Scientist: The binder covers a helical face and neighbouring loop and strand residues of a bacterial YCII-related domain-containing protein.

The target sequence is: MAQYLLKMIQPVGIVPSFEELAPVMQKLGALQQELASEGSWVFGGGLHQPDSATMVRPGDGSPLITDGPFAEGAEFVGGVTIIDVADLDAALRWAKRYVDVTGLATEVTPFLAGPPGA

The starting 71-residue minibinder is: LKRLRKRAIRVAESALKFFRKNGDEEAVAAVKRRIKEALEEGSRRAFISFEIFAYNRLPDFVKRQAEAEAQ

Here is the predicted structure of the unmutated complex.
Amino acid sequence: MAQYLLKMIQPVGIVPSFEELAPVMQKLGALQQELASEGSWVFGGGLHQPDSATMVRPGDGSPLITDGPFAEGAEFVGGVTIIDVADLDAALRWAKRYVDVTGLATEVTPFLAGPPGA
Amino acid sequence: LKRLRKRAIRVAESALKFFRKNGDEEAVAAVKRRIKEALEEGSRRAFISFEIFAYNRLPDFVKRQAEAEAQ
């Protein structure tokens, strides 16, 4: 068993309408329920566009706060899901389901540390 | 700041169209009030706070629709 971070990759600046989001959110909710029924769902949620991000960086004496994301690019992580599954093959099977629902490229990365009693 | 203001207006228009179509008059009134307040303040914080408010309304609506369709 290991935890995996699924990142849904979205283009910067393209904000779906509420009408477009609603059916996707419904399908994502159904996927969440399936994962939860197997004890595999940990956490997840959508993220706002990068213009909504704020950086807090090490500073000289106190942290520096600046508006915007840590890196600029054509794409950003628009949603995350954390799952607890047997192995990478299991994680990729779920990620394919997320691609089918969202139409978004989905990055799968294992967590470094297991849950030591999380 | 001009980009965030424009996006907040587009989000408000999308939300109003959606909630009006679906008969959620409470959401319509709330979105109208909150976008007006954000535009009057005109700050980055105000626009971001408006968008958080507007998008948070959507999960509750989607859940209610799913429950209604299951009956």
């Amino acid at each position: 068993m290991a935890q995996y971070l699924l990142k849904m990759i979205q283009p910067v600046g393209i904000v779906p309408s509420f009408e477009e989001l609603a059916p996707v959110m419904q399908k994502l909710g159904a996927l969440q329920q399936e994962l939860a029924s197997e004890g595999s769902w940990v956490f997840g949620g959508g993220l706002h566009q990068p213009d909504s991000a704020t950086m807090v960086r090490p500073g000289d004496g106190s942290p520096l706060i600046t508006d915007g994301p840590f890196a600029e690019g054509a794409e950003f992580v628009g949603g995350v899901t954390i799952i607890d599954v047997a192995d990478l093959d299991a994680a990729l099977r779920w990620a394919k389901r997320y691609v089918d629902v969202t139409g978004l490229a989905t990055e799968v990365t294992p967590f470094l540390a297991g849950p030591p009693g999380a | 700041l001009k980009r965030l203001r424009k996006r907040a207006i587009r989000v408000a228009e999308s939300a109003l169209k959606f909630f009006r179509k679906n008969g959620d008059e409470e959401a319509v009134a709330a979105v109208k009030r909150r976008i007006k307040e954000a535009l009057e303040e005109g700050s980055r914080r105000a626009f971001i706070s408006f968008e958080i408010f507007a998008y948070n309304r959507l999960p509750d609506f989607v859940k209610r629709q799913a429950e209604a369709e299951a009956q």

What does that surface offer?

Colleague: A hydrophobic patch of target Phe18, Leu21, Ala22 and Met25, and a polar region around His48, Asp51, Ser52 and Asp67. The binder's first and third helices lie against them. All structures and binding effects here are computed, not measured, and may be mistaken.

Scientist: Binder Ala66, in the third helix, only grazes target Gln26. Is binding lower or higher after Ala66→Met?

Colleague: Lower, by prediction, so the start remains the working design. Met66 rests against Gln26, and binder Glu69 gains a hydrogen bond to it. These added contacts don't explain the loss.

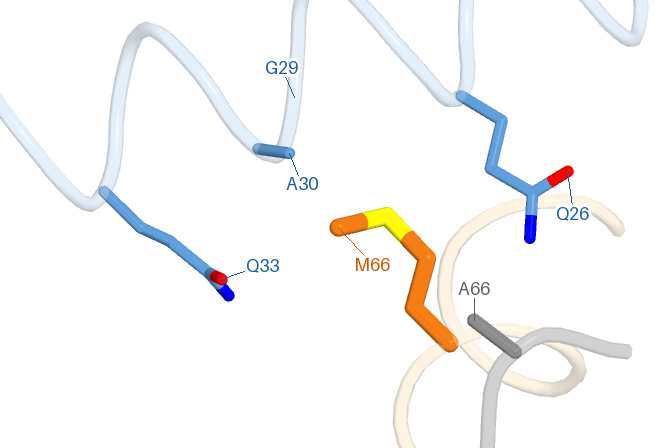
Ala66→Met near target Gln26 and Gly29, with the old side chain gray, the new one orange and target residues blue. Throughout, dashed lines are the polar contacts of just the one model drawn; a bond that most other predictions lack is treated as absent in the text.

Scientist: The binder's own Phe18, in the first helix, touches target Phe18, Glu19 and Ala22. Is Phe18→Val good or bad for binding?

Colleague: Predicted to be bad, so it is dropped. Valine misses target Ala22, and binder Arg3 loses its salt bridge to target Asp51. The smaller side chain probably covers too little surface.

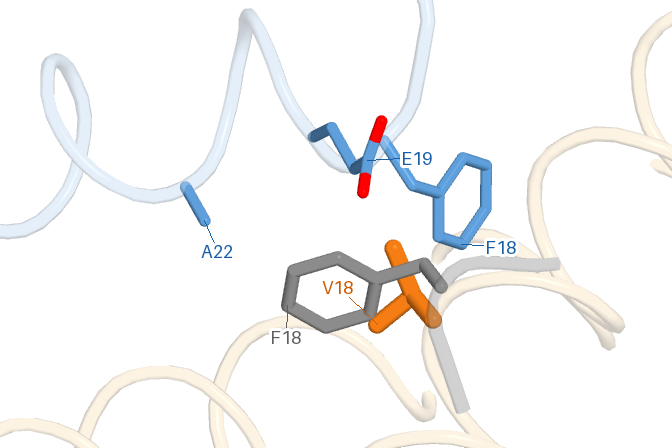
Binder Phe18→Val beside target Phe18, Glu19 and Ala22.

Scientist: Binder Leu58, in the third helix, contacts the whole hydrophobic patch. What happens with Leu58→Trp?

Colleague: Predicted binding falls sharply, and leucine stays. Tryptophan loses target Ala22, while binder Tyr55, Pro59 and Val62 also give up contact with parts of the patch. The bulky ring may wedge the helices apart.

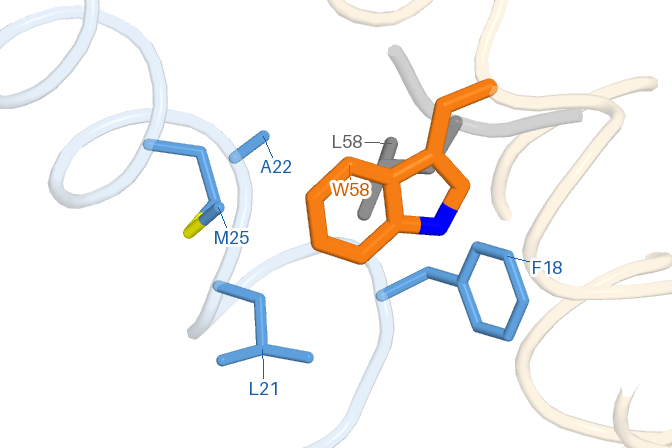
Leu58→Trp beside target Phe18, Leu21, Ala22 and Met25.

Scientist: Binder Arg7 hydrogen-bonds to target Ser52, which binder Ile48 also touches. Binder Arg44 hydrogen-bonds to target Thr54 and the Asp51 and Ala53 backbone, and forms a salt bridge with Asp67. Could Arg7→Asn, Arg44→Ile and Ile48→Phe together weaken the interaction?

Colleague: Yes, greatly, in the prediction, so the variant is discarded. It has no reliable placement on the target. Isoleucine cannot make arginine's polar bonds, a plausible cause, though no swap is isolated.

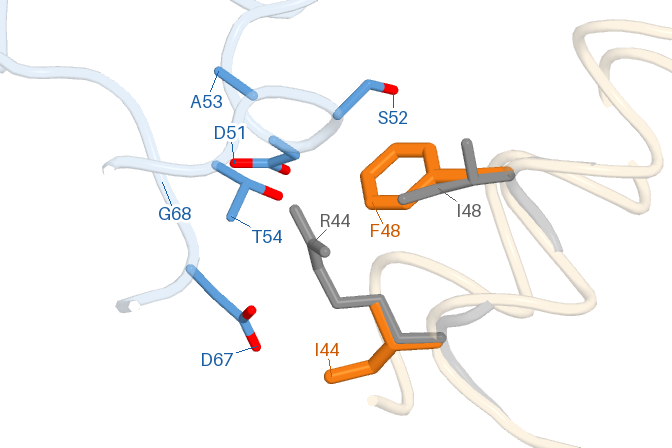
Arg44→Ile and Ile48→Phe, laid onto the working design's pose, near target Asp51, Ser52 and Asp67.

Scientist: Binder Val11, in the first helix, sits against target Phe18. How would you rate Val11→Leu?

Colleague: Very harmful to predicted binding, so valine stays. Leucine still meets that ring, and binder Arg3 adds packing against target Asp51. The contacts give no clear reason, though space may be tight.

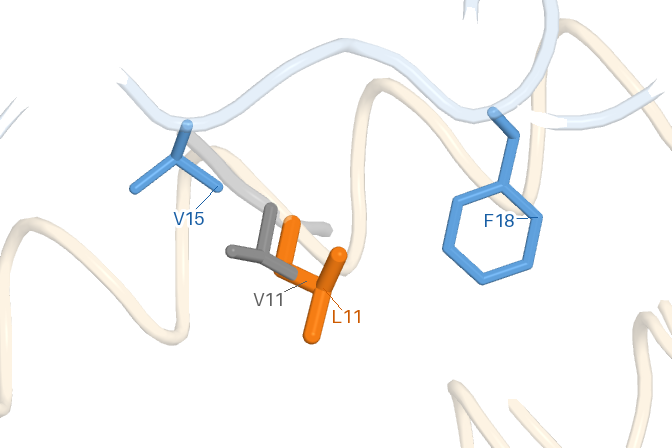
Val11→Leu beside target Val15 and Phe18.

Scientist: Binder Pro59 touches target Met25. Is binding lower or higher with Pro59→Val, plus Phe18→Val over the patch and Ala66→Leu beside target Gln26?

Colleague: Lower, as modelled, and none is kept. Val59 retains Met25, Leu66 reaches target Gln26 and Gly29, and binder Lys17 pairs with target Glu19. But Val18 again misses target Ala22, which may outweigh those gains.

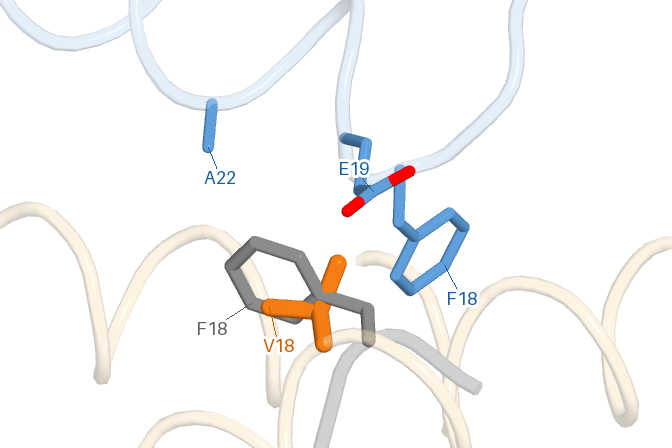
This variant's Phe18→Val beside target Phe18, Glu19 and Ala22.

Scientist: Binder Val62, in the third helix, lies against target Ala22 and Gln26. Good or bad: Val62→Ile?

Colleague: Good for predicted binding, and this becomes the working design. Isoleucine contacts target Met25 and Gln26. Its extra carbon probably extends into the hydrophobic patch while preserving valine's branched shape.

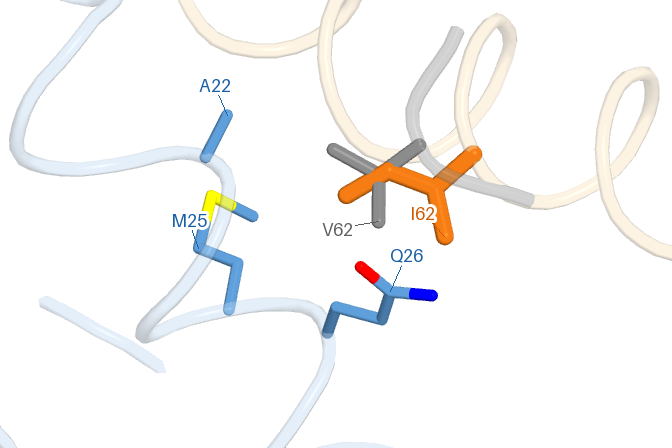
Val62→Ile beside target Ala22, Met25 and Gln26.

Scientist: Binder Arg10 has no lasting contact, Tyr55 touches target Phe18 and Leu21, and Ile62 now meets target Met25 and Gln26. What happens with Arg10→Lys, Tyr55→Thr and Ile62→Ala?

Colleague: Binding is expected to drop steeply, so the working design stands. No dependable bound structure emerges. Shrinking both Tyr55 and Ile62 plausibly leaves the patch poorly covered.

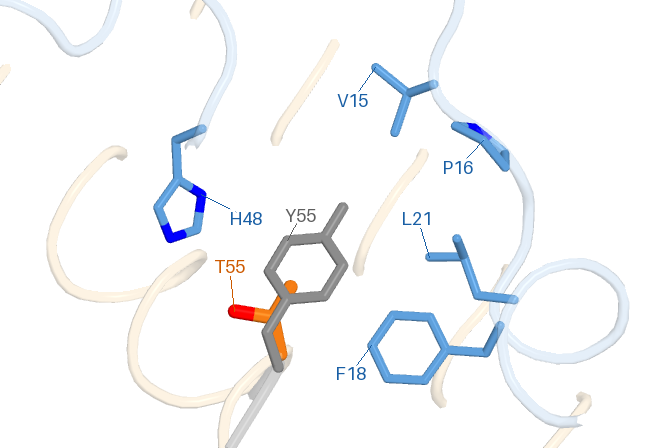
Tyr55→Thr near target Phe18, Leu21 and His48.

Scientist: Binder Val11, Phe18 and Tyr55 all touch target Phe18. Could Val11→Asp, Phe18→Ile and Tyr55→Leu weaken the interaction?

Colleague: Yes, a large loss is predicted, and they are dropped. The variant's position on the target is uncertain. Removing aromatic rings while placing a charge beside a hydrophobic group is probably costly.

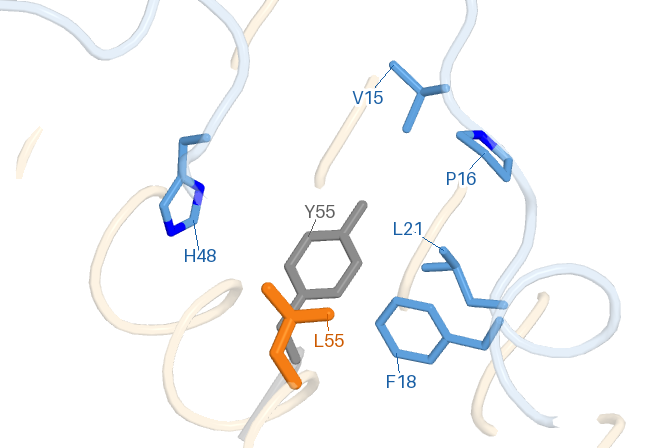
Tyr55→Leu near target Phe18, Leu21 and His48.

Scientist: How would you rate Arg10→Gln, at that first-helix position with no steady partner?

Colleague: Most likely neutral for predicted binding, so arginine stays. Glutamine only brushes target Val15, suggesting this position contributes little.

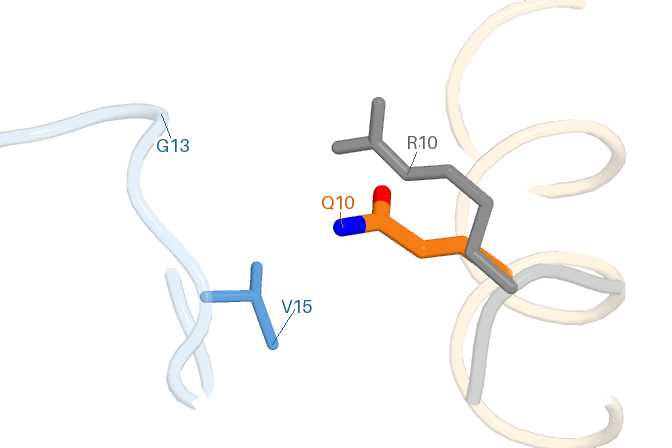
Arg10→Gln near target Gly13 and Val15.

Scientist: Binder Ala15 rests on target Phe18, Ala54 grazes that ring, and Lys21 forms a salt bridge with target Glu19. Is binding lower or higher after Ala15→Leu, Lys21→Glu and Ala54→Gly?

Colleague: Much lower, by prediction, so none is kept. Leu15 still touches the ring and Gly54 skims it, but Glu21 faces Glu19's like charge, and binder Ser14 loses its hydrogen bond to the target Phe18 backbone. Repulsion, crowding and a more flexible helix may outweigh new contacts from binder Arg7 to target Asp51 and binder Tyr55 to target His48.

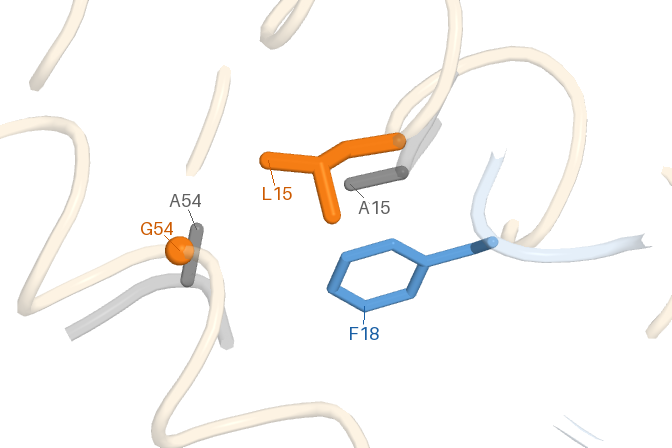
Ala15→Leu and Ala54→Gly around target Phe18.

Scientist: Binder Phe18 covers part of the patch, Ile48 meets target Ser52, and Ala54 skims target Phe18. Good or bad: Phe18→Met, Ile48→Asn and Ala54→Leu?

Colleague: Very bad, as computed, and the variant is set aside. Without a trustworthy bound structure, lost packing and crowding by Leu54 are only guesses.

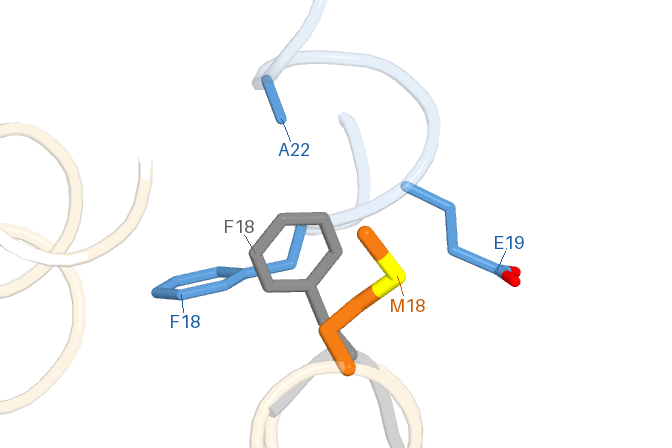
Binder Phe18→Met beside target Phe18, Glu19 and Ala22.

Scientist: Binder Arg7 touches target Val15 and bonds to Ser52, while binder Phe18 and Ile62 flank the patch. What happens with Arg7→Gly, Phe18→Ile and Ile62→Leu?

Colleague: Predicted binding decreases greatly, so nothing carries forward. Gly7 has no steady contact, Ile18 keeps only target Phe18, and Leu62 trades target Gln26 for Ala22. Binder Lys17 and Tyr55 pick up target Glu19 and His48 respectively, apparently too little to compensate.

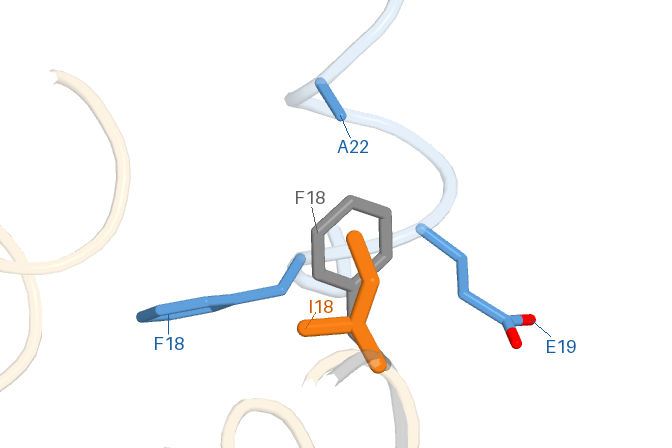
Binder Phe18→Ile beside target Phe18, Glu19 and Ala22.

Scientist: Binder Leu58 still spans the patch. Could Leu58→Phe weaken the interaction?

Colleague: Yes, it is expected to weaken it greatly, so leucine stays. Phe58 and binder Pro59 both lose target Met25, although binder Ile52 gains target His48. The rigid ring seems to fit the patch poorly.

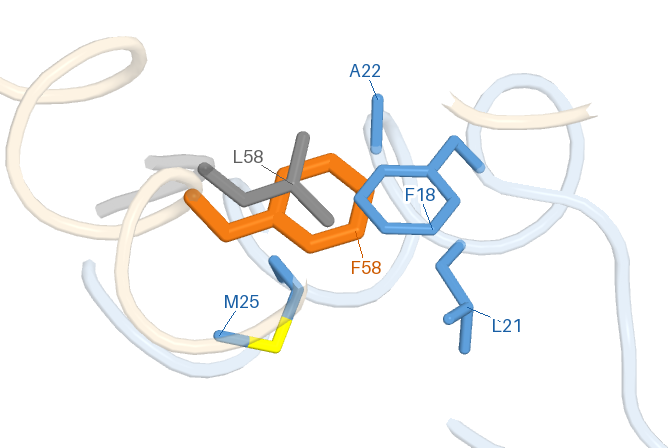
Leu58→Phe beside target Phe18, Leu21, Ala22 and Met25.

Scientist: How would you rate Leu58→Arg, replacing that same leucine over the patch?

Colleague: Very harmful, by prediction, and it is dropped. Arginine touches target Phe18 and hydrogen-bonds to its backbone, but leaves the rest of the patch. Binder Phe18 and Arg44 lose contacts too, while Tyr55 and Phe61 gain some. A charge probably sits badly on this oily surface.

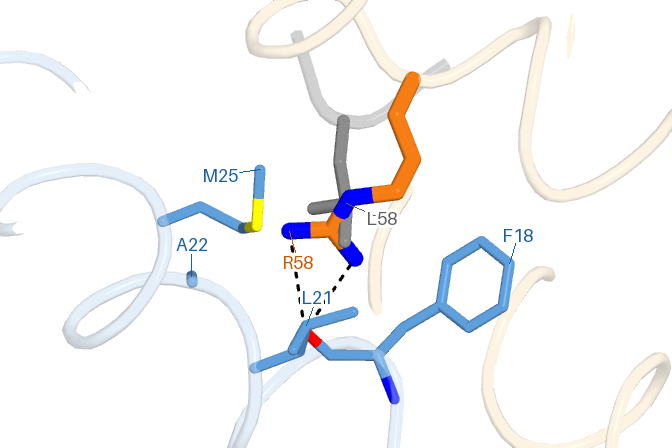
Leu58→Arg beside target Phe18, Leu21, Ala22 and Met25.

Scientist: Binder Val11, Tyr55 and Leu58 surround target Phe18. Is binding lower or higher after Val11→Thr, Tyr55→Asp and Leu58→Ile?

Colleague: Far lower, as modelled, so the working design stands. Thr11 and Ile58 keep their partners, while Asp55 exchanges target Phe18 and Leu21 for a hydrogen bond to His48. Lost aromatic packing is a likely contributor, but the swaps aren't separated.

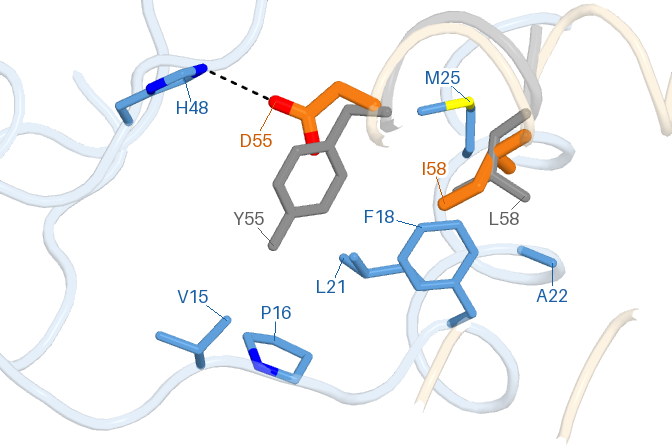
Leu58→Ile and Tyr55→Asp near target Phe18, Leu21, Met25 and His48.

Scientist: In the binder's third helix, Ile52 now just brushes target His48, Pro59 touches target Met25, and Ala66 has no steady partner. Good or bad: Ile52→Thr, Pro59→Ala and Ala66→Met?

Colleague: Good for predicted binding, and all three join the working design. Thr52 hydrogen-bonds to His48, Ala59 only grazes Met25, and Met66 lies against target Gln26 and Gly29. Binder Glu69 bonds to Gln26, and binder Arg7 reaches target Gln49. The polar bonds may help, and removing proline may steady the helix. Ala66→Met alone is unfavorable in the starting design, so any benefit from it seems to depend on the surrounding swaps.

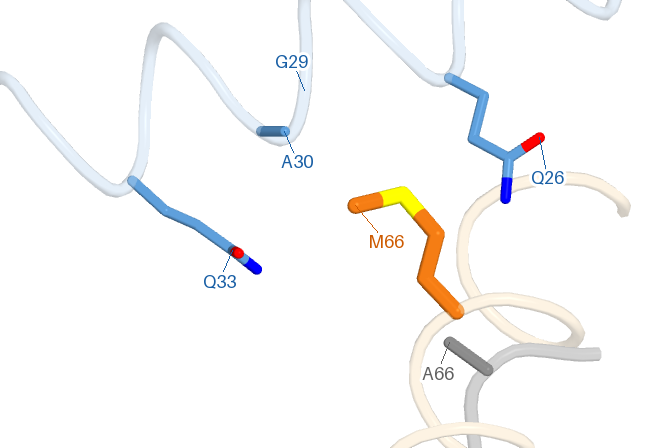
Ala66→Met near target Gln26, Gly29, Ala30 and Gln33.

Scientist: Which design comes out best overall?

Colleague: The one carrying Ile52→Thr, Pro59→Ala, Val62→Ile and Ala66→Met. It is predicted to bind far better than the start, with a confidently modelled interface.

Its sequence is: LKRLRKRAIRVAESALKFFRKNGDEEAVAAVKRRIKEALEEGSRRAFISFETFAYNRLADFIKRQMEAEAQ

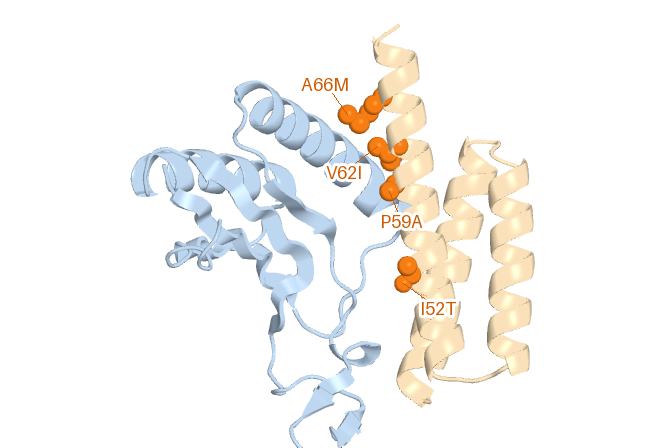
The whole final complex, with the target pale blue, the binder pale orange and side chains that differ from the start as orange spheres.

Scientist: What does this target want from a binder?

Colleague: The predictions favor a closely fitted hydrophobic cover over target Phe18, Leu21, Ala22 and Met25. On the binder, single swaps support valine at 11, phenylalanine at 18, leucine at 58 and isoleucine at 62. Combined swaps suggest keeping an aromatic at 55 and small alanines at 15 and 54.

Around that core, they favor matched polar partners: binder Arg7 with target Ser52, Arg44 with target Asp67 and the backbone near Ser52, and Lys21 with target Glu19. Binder Thr52, bonding to target His48, is favored together with Ala59 and Met66. All of these rest on combined swaps, so their individual shares are uncertain.

The predictions argue against rings or arginine at binder position 58, leucine at 11 and smaller side chains at 18. Less directly, they argue against removing the polar anchors or placing negative charge against the patch or beside target Glu19.